The starting design is a 74-residue minibinder that lays a helix and several strands against a thioesterase from Burkholderiales. All structures and effects on binding described here are computational predictions, not measurements.

Target sequence: MNKVAARQAFEQALNNHRPDFEAFFLARLLNLRFEYPDQHCVITFELEDFMFNPQGSLHGGIIATVMDISMGHLLNRLQGPGTTLEMKTQYVKAVRTGAIRCCGELIKLGQGISFLRSTMTDAEAEVVAFATATWKRLK

Starting design: GDSDPPRTVYFDAEKDDDDDFDDVLDEFFEDEDDDSISVTAQSEYNEDDGSTTEEVTIHFLKSGDVIIFRYTLR

In silico complex, binder last:
Amino acid sequence: MNKVAARQAFEQALNNHRPDFEAFFLARLLNLRFEYPDQHCVITFELEDFMFNPQGSLHGGIIATVMDISMGHLLNRLQGPGTTLEMKTQYVKAVRTGAIRCCGELIKLGQGISFLRSTMTDAEAEVVAFATATWKRLK
Amino acid sequence: GDSDPPRTVYFDAEKDDDDDFDDVLDEFFEDEDDDSISVTAQSEYNEDDGSTTEEVTIHFLKSGDVIIFRYTLR
């Protein structure tokens, strides 16, 4: 593991995080960048080896985390904060280098319960993983 | 009333009105709280066209009411 890069990511996150959407510690640690084209949430980030499983590819837990963030951030932008009730993830291929793109989008926006999906792609726009989830709006 | 049997209501994202889902959801939540629902989901791959159909089941634990929401991903 590149310990200098890991320390820099951790220190940058400690210095710059706030308890807000896009700014919370985990988003800063992973250095996630957010865009909201049309009714989507697009997250991009660069792989660092502290994100890897022991086989040297992006950890499935981090993949799921970023997909969940993409759906929750989209929902928050449209109607305010929500919480995940259930999430299903399919892992398609390992990824070891390069930029990652993750796109959250609506299946159905409801007033109290919404259904969303997310797709993660690599630098060649090939699918790494995809997910669907059910979200409950918070009061 | 109080003696009414639990209801199961079925919605399809491609066929049914969004307002009808929200109305039933509001009605079913009247006697529930945040801790009294349970959500499960099941997925089925359709080899004929490569789509995936998902059914999400929302159980209202106090009333016994159920909503099933179906959508297809292409």

Residues belong to the binder unless marked as the target's. On the helix, Asp18, Phe21, Leu25 and Phe29 cover target Lys108, Gly112, Ile113, Phe115 and Lys136, while Asp22 hydrogen-bonds to the backbone of target Gln111. Loop residue Asp34 forms a salt bridge with target Lys136.

On strand 2, Ile37, Val39 and Ala41 meet target Leu85, Glu86, Lys88 and Thr134. On strand 3, Glu54 pairs with target Lys88 and hydrogen-bonds to target Thr132, and Val56 touches target Phe115 and Thr134. Strand 4 sets Phe69, Tyr71 and Leu73 across target Ile107, Lys108, Phe115 and Arg117. This is the first working design.

## Variant 1

The predicted outcome for Glu54→Asp/Leu73→Val is essentially no change. The shorter Asp54 keeps the salt bridge to target Lys88 and the hydrogen bond to target Thr132. Val73 still meets target Ile107 and Arg117 and adds target Thr132. Both smaller side chains seem able to do the same jobs, but neither is carried forward.

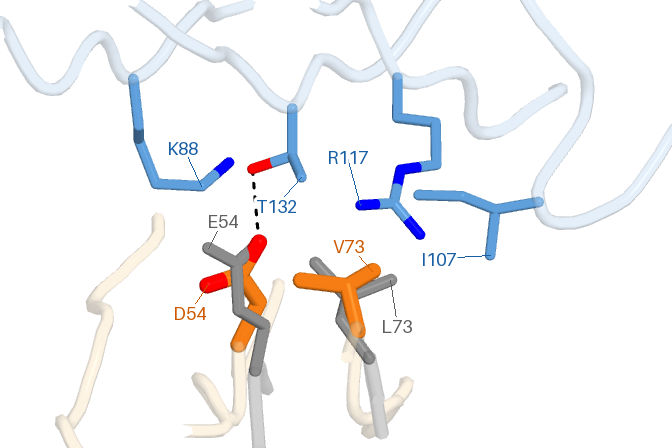
Glu54→Asp/Leu73→Val with target Lys88, Ile107, Arg117 and Thr132; old side chains are gray, new ones orange and target residues blue. Throughout, dashed lines are the polar contacts of just the one model drawn; a bond that most other predictions lack is treated as absent in the text.

## Variant 2

In the model, Ala41→Val/Phe69→Tyr appears to boost binding. Position 41 shifts its contact from target Lys88 to target Glu86, Tyr69 stays against target Lys108 and Phe115, and Glu54 loses its salt bridge. Valine favors strands and adds nonpolar surface, while tyrosine offers a polar edge beside a lysine, so either could contribute. Both enter the working design.

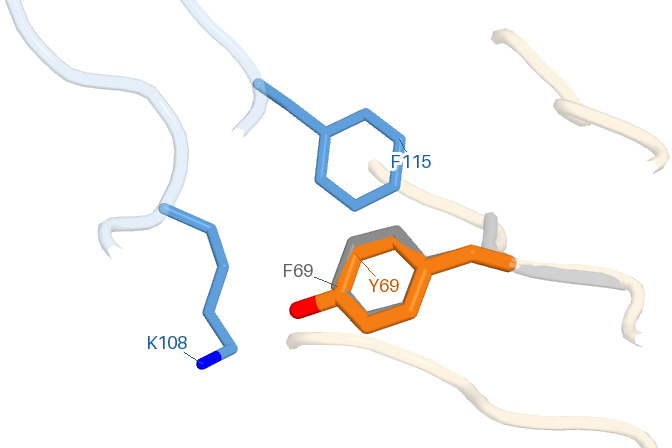
Phe69→Tyr with target Lys108 and Phe115.

## Variant 3

The Phe21→Tyr/Leu61→Ala variant is predicted to perform on par with the working design. Phe21 rests on target Ile113 and Phe115, whereas Tyr21 lies against target Lys108 and Phe115 and hydrogen-bonds to the backbone of target Ile113. Loop position 61 makes no lasting contact in either form. The new bond may only repay the cost of removing water from the hydroxyl. Neither mutation is kept.

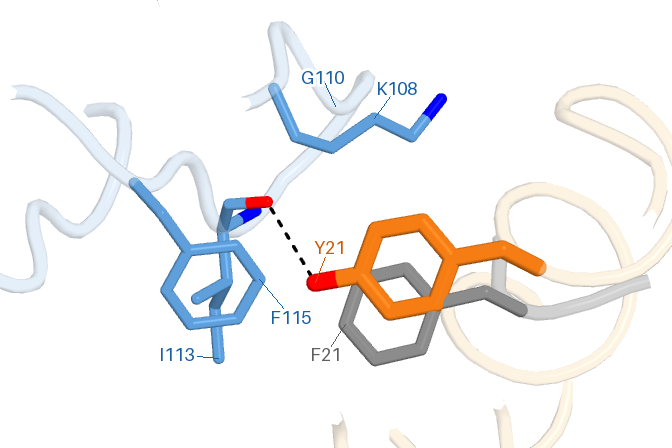
Phe21→Tyr with target Lys108, Gly110, Ile113 and Phe115.

## Variant 4

Under Tyr69→Phe/Leu73→Tyr, the interface is expected to become much weaker. Phe69 retains the contacts with target Lys108 and Phe115. Tyr73 stays on target Arg117 but exchanges target Ile107 for target Thr132. The ring may fit poorly where leucine met a nonpolar partner, although losing the hydroxyl at 69 could also matter. The working design stands.

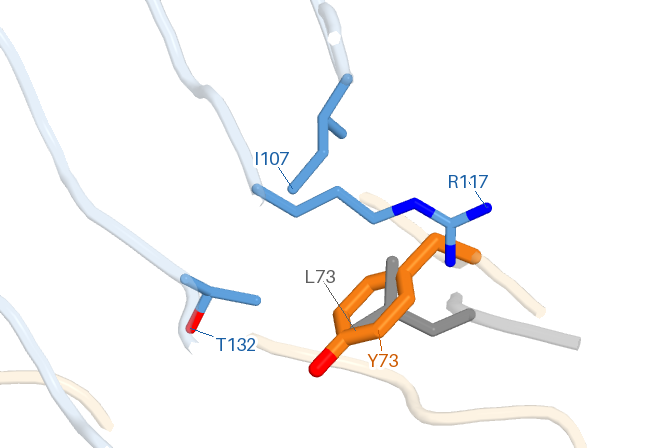
Leu73→Tyr with target Ile107, Arg117 and Thr132.

## Variant 5

With Val56→Tyr/Leu73→Ile, the binder is modelled to hold the target far more loosely. Tyr56 touches target Phe115 as valine did, but Ile73 leaves target Ile107 and only grazes target Arg117 and Thr132. On the helix, Asp22 loses its hydrogen bond to target Gln111. A bulky ring at 56 might push the surfaces apart, though its effect cannot be separated from the altered branching at 73. Both are dropped.

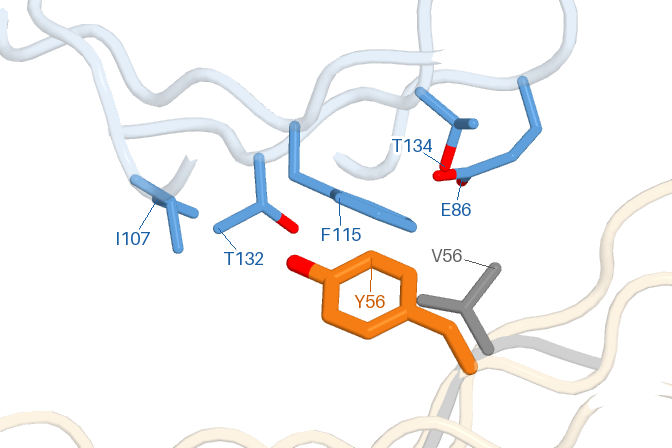
Val56→Tyr with target Glu86, Ile107, Phe115, Thr132 and Thr134.

## Variant 6

Computed binding after Phe21→Asp/Val41→Tyr is much weaker. Asp21 gives up the ring's contacts with target Ile113 and Phe115 and scarcely reaches target Lys108. Position 41 moves from target Glu86 to target Lys88. A small charged group is probably a poor cover for this nonpolar patch, and the bulk of Tyr41 may add to the cost. Neither is retained.

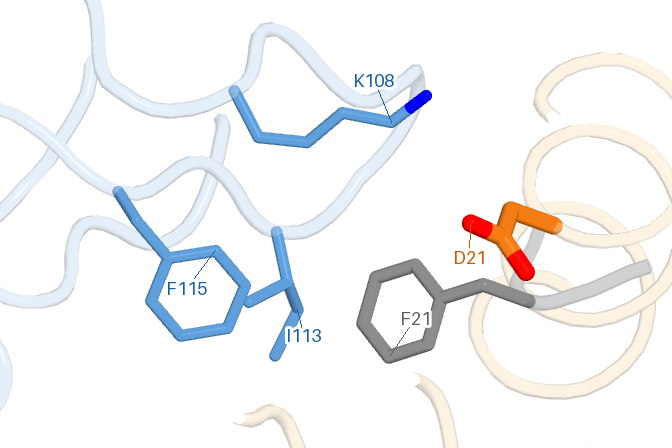
Phe21→Asp with target Lys108, Ile113 and Phe115.

## Variant 7

The predicted outcome for Leu25→Val/Phe29→Leu, relative to the working design, is a gain. Val25 preserves the contacts with target Gly112 and Ile113. Where Phe29 leaned on target Lys136, Leu29 only brushes that residue and target Gly112. Elsewhere, Phe21, Asp22 and Ile37 pick up target Lys108, Gly110 and Lys136, respectively, suggesting that a trimmer helix face seats better. Both mutations join the working design.

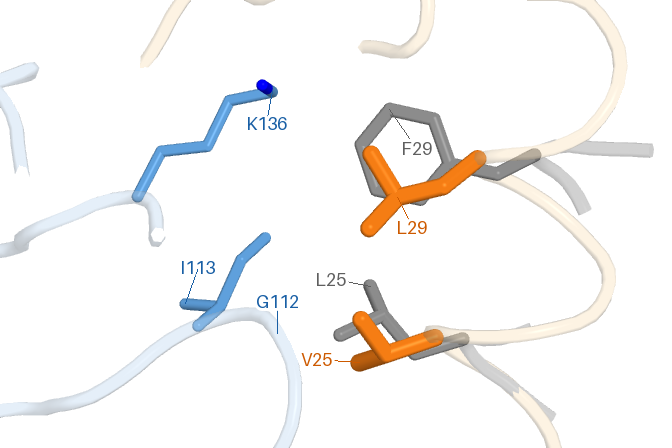
Leu25→Val/Phe29→Leu with target Gly112, Ile113 and Lys136.

## Variant 8

In the model, Leu29→Met/Tyr71→Glu appears to compromise binding severely. Met29 makes fuller contact than leucine, reaching target Ile113 and Lys136. Glu71 keeps target Ile107 but loses target Phe115, and Leu73 parts from target Arg117. Replacing a ring with a carboxylate over nonpolar residues is the likelier cause, though it is not tested alone. The pair is discarded.

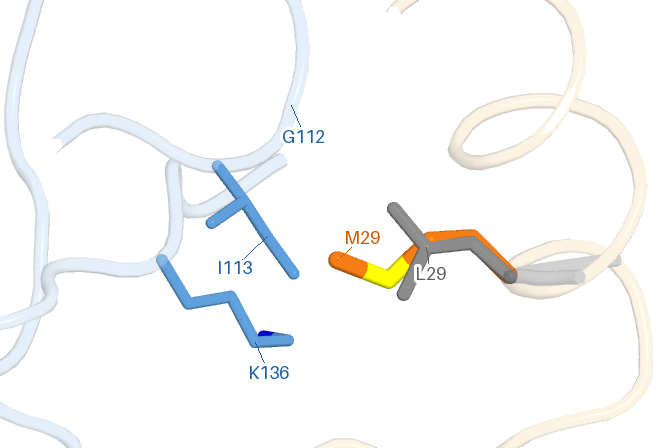
Leu29→Met with target Gly112, Ile113 and Lys136.

## Variant 9

The Phe21→Asp/Ser43→Trp variant is predicted to perform far worse than the working design. Asp21 forms a salt bridge with target Lys108 but no longer covers target Phe115. On strand 2, Ser43 skims target Lys88, whereas Trp43 finds no stable partner. The ion pair seems not to make up for the lost aromatic packing, and neither mutation is adopted.

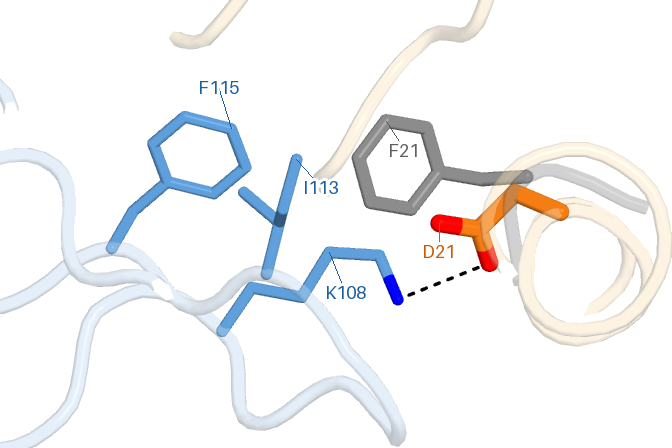
Phe21→Asp with target Lys108, Ile113 and Phe115.

## Variant 10

Under Val25→Ala/Tyr45→Val/Val56→Pro/Tyr69→Phe, the interface is expected to weaken greatly. In the working design, Val25 meets target Gly112 and Ile113, Val56 and Tyr69 share target Phe115, and Tyr45 has no persistent contact. The variant cannot be placed reliably on the target, so its contacts are unknown. Proline lacks a backbone amide hydrogen and may disrupt strand 3, but any of the mutations could contribute. None is kept.

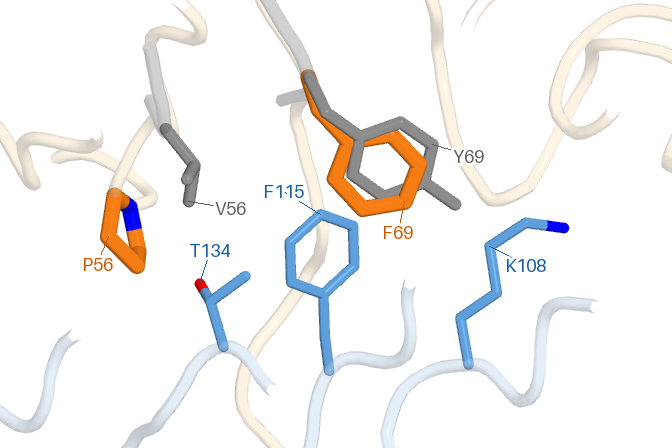
Val56→Pro/Tyr69→Phe with target Lys108, Phe115 and Thr134.

## Variant 11

With Ser3→Gly/Gln42→Val, the binder is modelled to hold the target about as tightly as before. Neither loop position 3 nor position 42 on strand 2 engages the target consistently, before or after, which plausibly explains the result. The working design is unchanged.

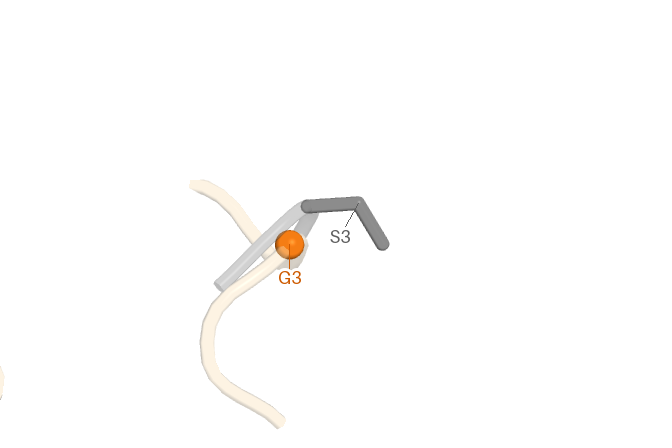
Ser3→Gly, with no target residue near enough to be drawn.

## Variant 12

Computed binding after Glu54→Tyr/Tyr69→His is about the same. Tyr54 stays against target Thr132 without glutamate's hydrogen bond, and His69 keeps target Phe115 but loses target Lys108. A backbone hydrogen bond appears between Glu32 and target Lys139. Either the changes offset one another or the lost contacts matter little. Neither mutation goes forward.

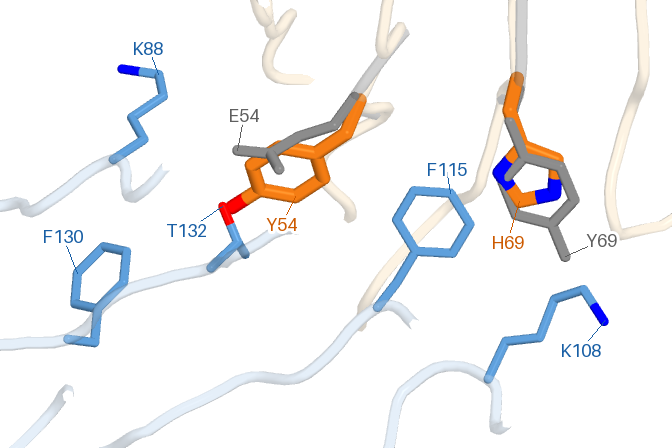
Glu54→Tyr/Tyr69→His with target Lys88, Lys108, Phe115, Phe130 and Thr132.

## Variant 13

The predicted outcome for Phe21→Glu/Ile37→Ser is a large loss. Glu21 pairs with target Lys108 and abandons target Phe115. Ile37 lay against target Leu85 and Lys136, but serine keeps only a faint touch on the former, and Asp34 loses its salt bridge to the latter. Both mutations remove nonpolar packing, so both may be costly, and they are set aside.

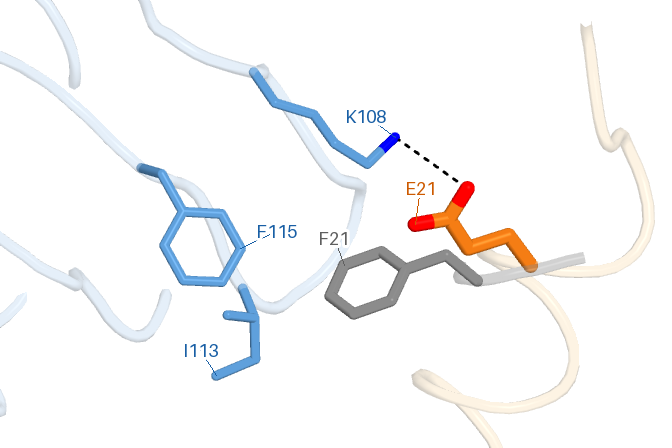
Phe21→Glu with target Lys108, Ile113 and Phe115.

## Variant 14

In the model, Tyr69→Trp/Leu73→Lys appears to reduce binding sharply. Trp69 adds target Ile107 to the contacts tyrosine made. Lys73 replaces leucine's packing with a positive charge close to target Arg117. Tyr71 also leaves target Phe115 and hydrogen-bonds to target Arg117. Charge repulsion is a plausible cause, perhaps with crowding by the larger ring. The working design stands.

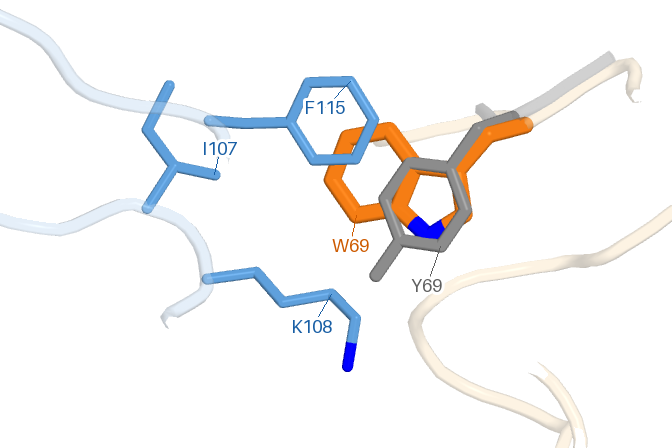
Tyr69→Trp with target Ile107, Lys108 and Phe115.

## Variant 15

The Asp16→Val/Asp20→Glu/Phe21→Tyr/Ile67→Leu variant is predicted to outperform the working design. Of these positions, only 21 is in steady contact: tyrosine keeps target Lys108 and Phe115 and adds a hydrogen bond to the backbone of target Ile113. Leu29 and Phe60 also close onto target Ile113, and Leu29 onto target Lys136. Because Tyr21 brought no net gain in variant 3, the benefit may depend on the trimmed helix or on the accompanying mutations. All four are carried forward.

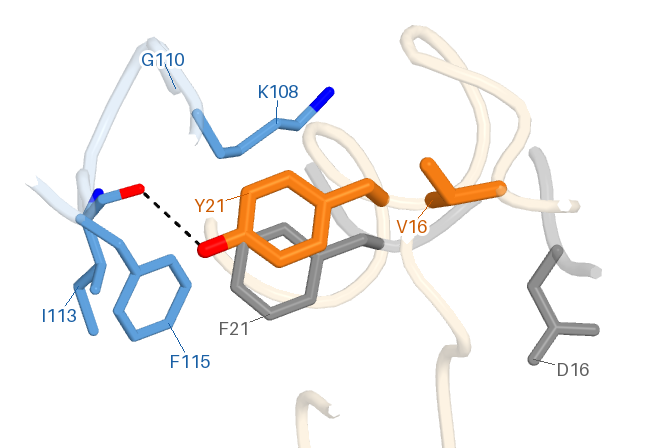
Asp16→Val/Phe21→Tyr with target Lys108, Gly110, Ile113 and Phe115.

## Variant 16

Under Asp22→Glu/Val41→Leu/Glu54→Lys/Tyr69→Leu, a much weaker interface is expected. The original residues engage target Gln111, Glu86, Lys88, Thr132, Lys108 and Phe115, but the variant yields no trustworthy binding geometry, so contacts cannot explain the loss. Lys54 might repel target Lys88, and Leu69 removes a ring beside target Phe115. None is retained.

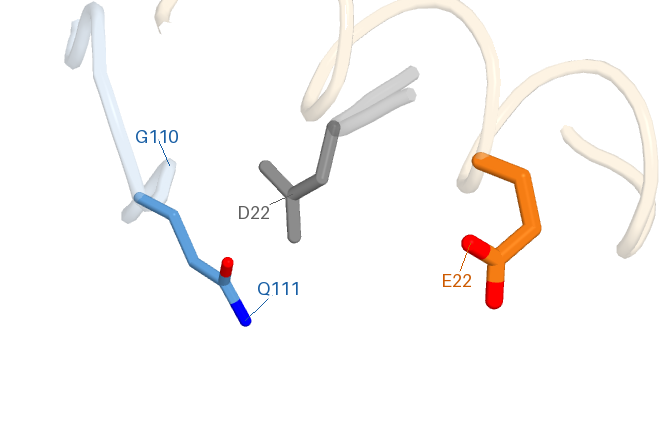
Asp22→Glu, laid onto the earlier design's pose, with target Gly110 and Gln111.

## Variant 17

With Asp22→His/Val39→Ile/Glu54→Phe/Ile58→Leu, the binder is modelled to hold the target more loosely. His22 touches target Gly110 and Gln111 but lacks aspartate's hydrogen bond. Phe54 rests on target Thr132 without the polar bonds to it and to target Lys88. Ile39 keeps valine's partners, and Leu58 stays on target Ile113 and Phe115, though Phe60 loses target Ile113. The missing polar bonds may contribute, but the tolerance of Tyr54 in variant 12 cautions against blaming position 54 alone. The mutations are dropped.

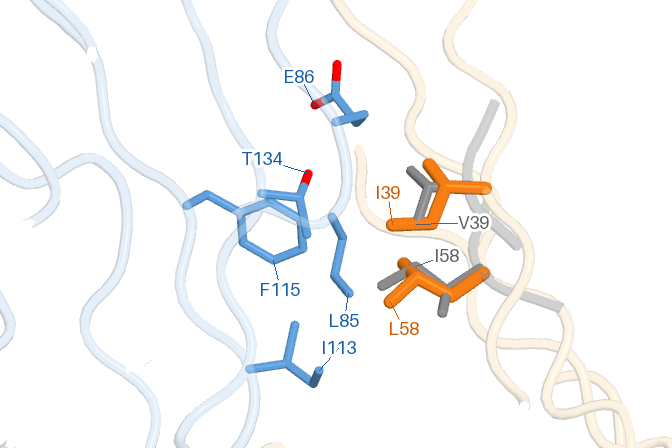
Val39→Ile/Ile58→Leu with target Leu85, Glu86, Ile113, Phe115 and Thr134.

## Final design

The best design is variant 15, predicted to bind far better than the start. It carries Asp16→Val/Asp20→Glu/Phe21→Tyr/Leu25→Val/Phe29→Leu/Ala41→Val/Ile67→Leu/Phe69→Tyr, and its interface is modelled with confidence.

Final sequence: GDSDPPRTVYFDAEKVDDDEYDDVVDEFLEDEDDDSISVTVQSEYNEDDGSTTEEVTIHFLKSGDVLIYRYTLR

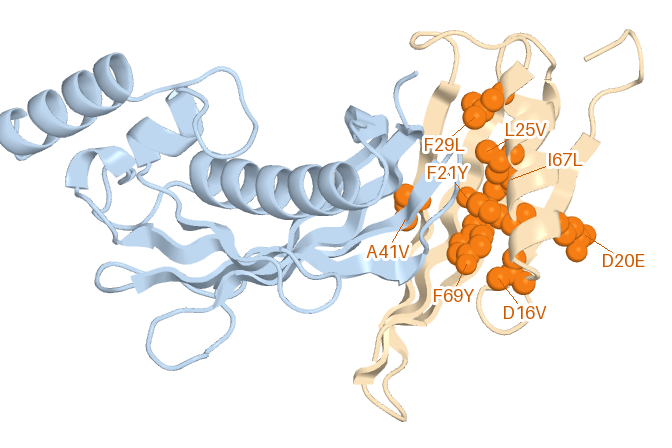
The final complex, with the target pale blue, the binder pale orange and side chains that differ from the start as orange spheres.

The predictions favor a binder that covers target Ile107, Ile113 and Phe115 with aromatic rings at 21, 69 and 71, supported by aliphatic residues at 56, 58 and 73. They favor modest nonpolar side chains, Val25 and Leu29, opposite target Gly112 and Ile113, and valines at 39 and 41 near target Glu86. Around this core, Asp18, Asp34 and Glu54 pair with target Lys108, Lys136 and Lys88, and Asp22 bonds to the backbone of target Gln111. Position 54 appears to allow some variety.

Since mutations were always combined, single-position lessons remain inferences. The most consistent is to avoid an acid at 21, even one that forms a salt bridge. The predictions also disfavor variants with an acid at 71, serine at 37, proline or tyrosine at 56, side chains larger than valine at 41, or lysine facing target Lys88 or Arg117. At 73, they favor leucine or valine over tyrosine or isoleucine.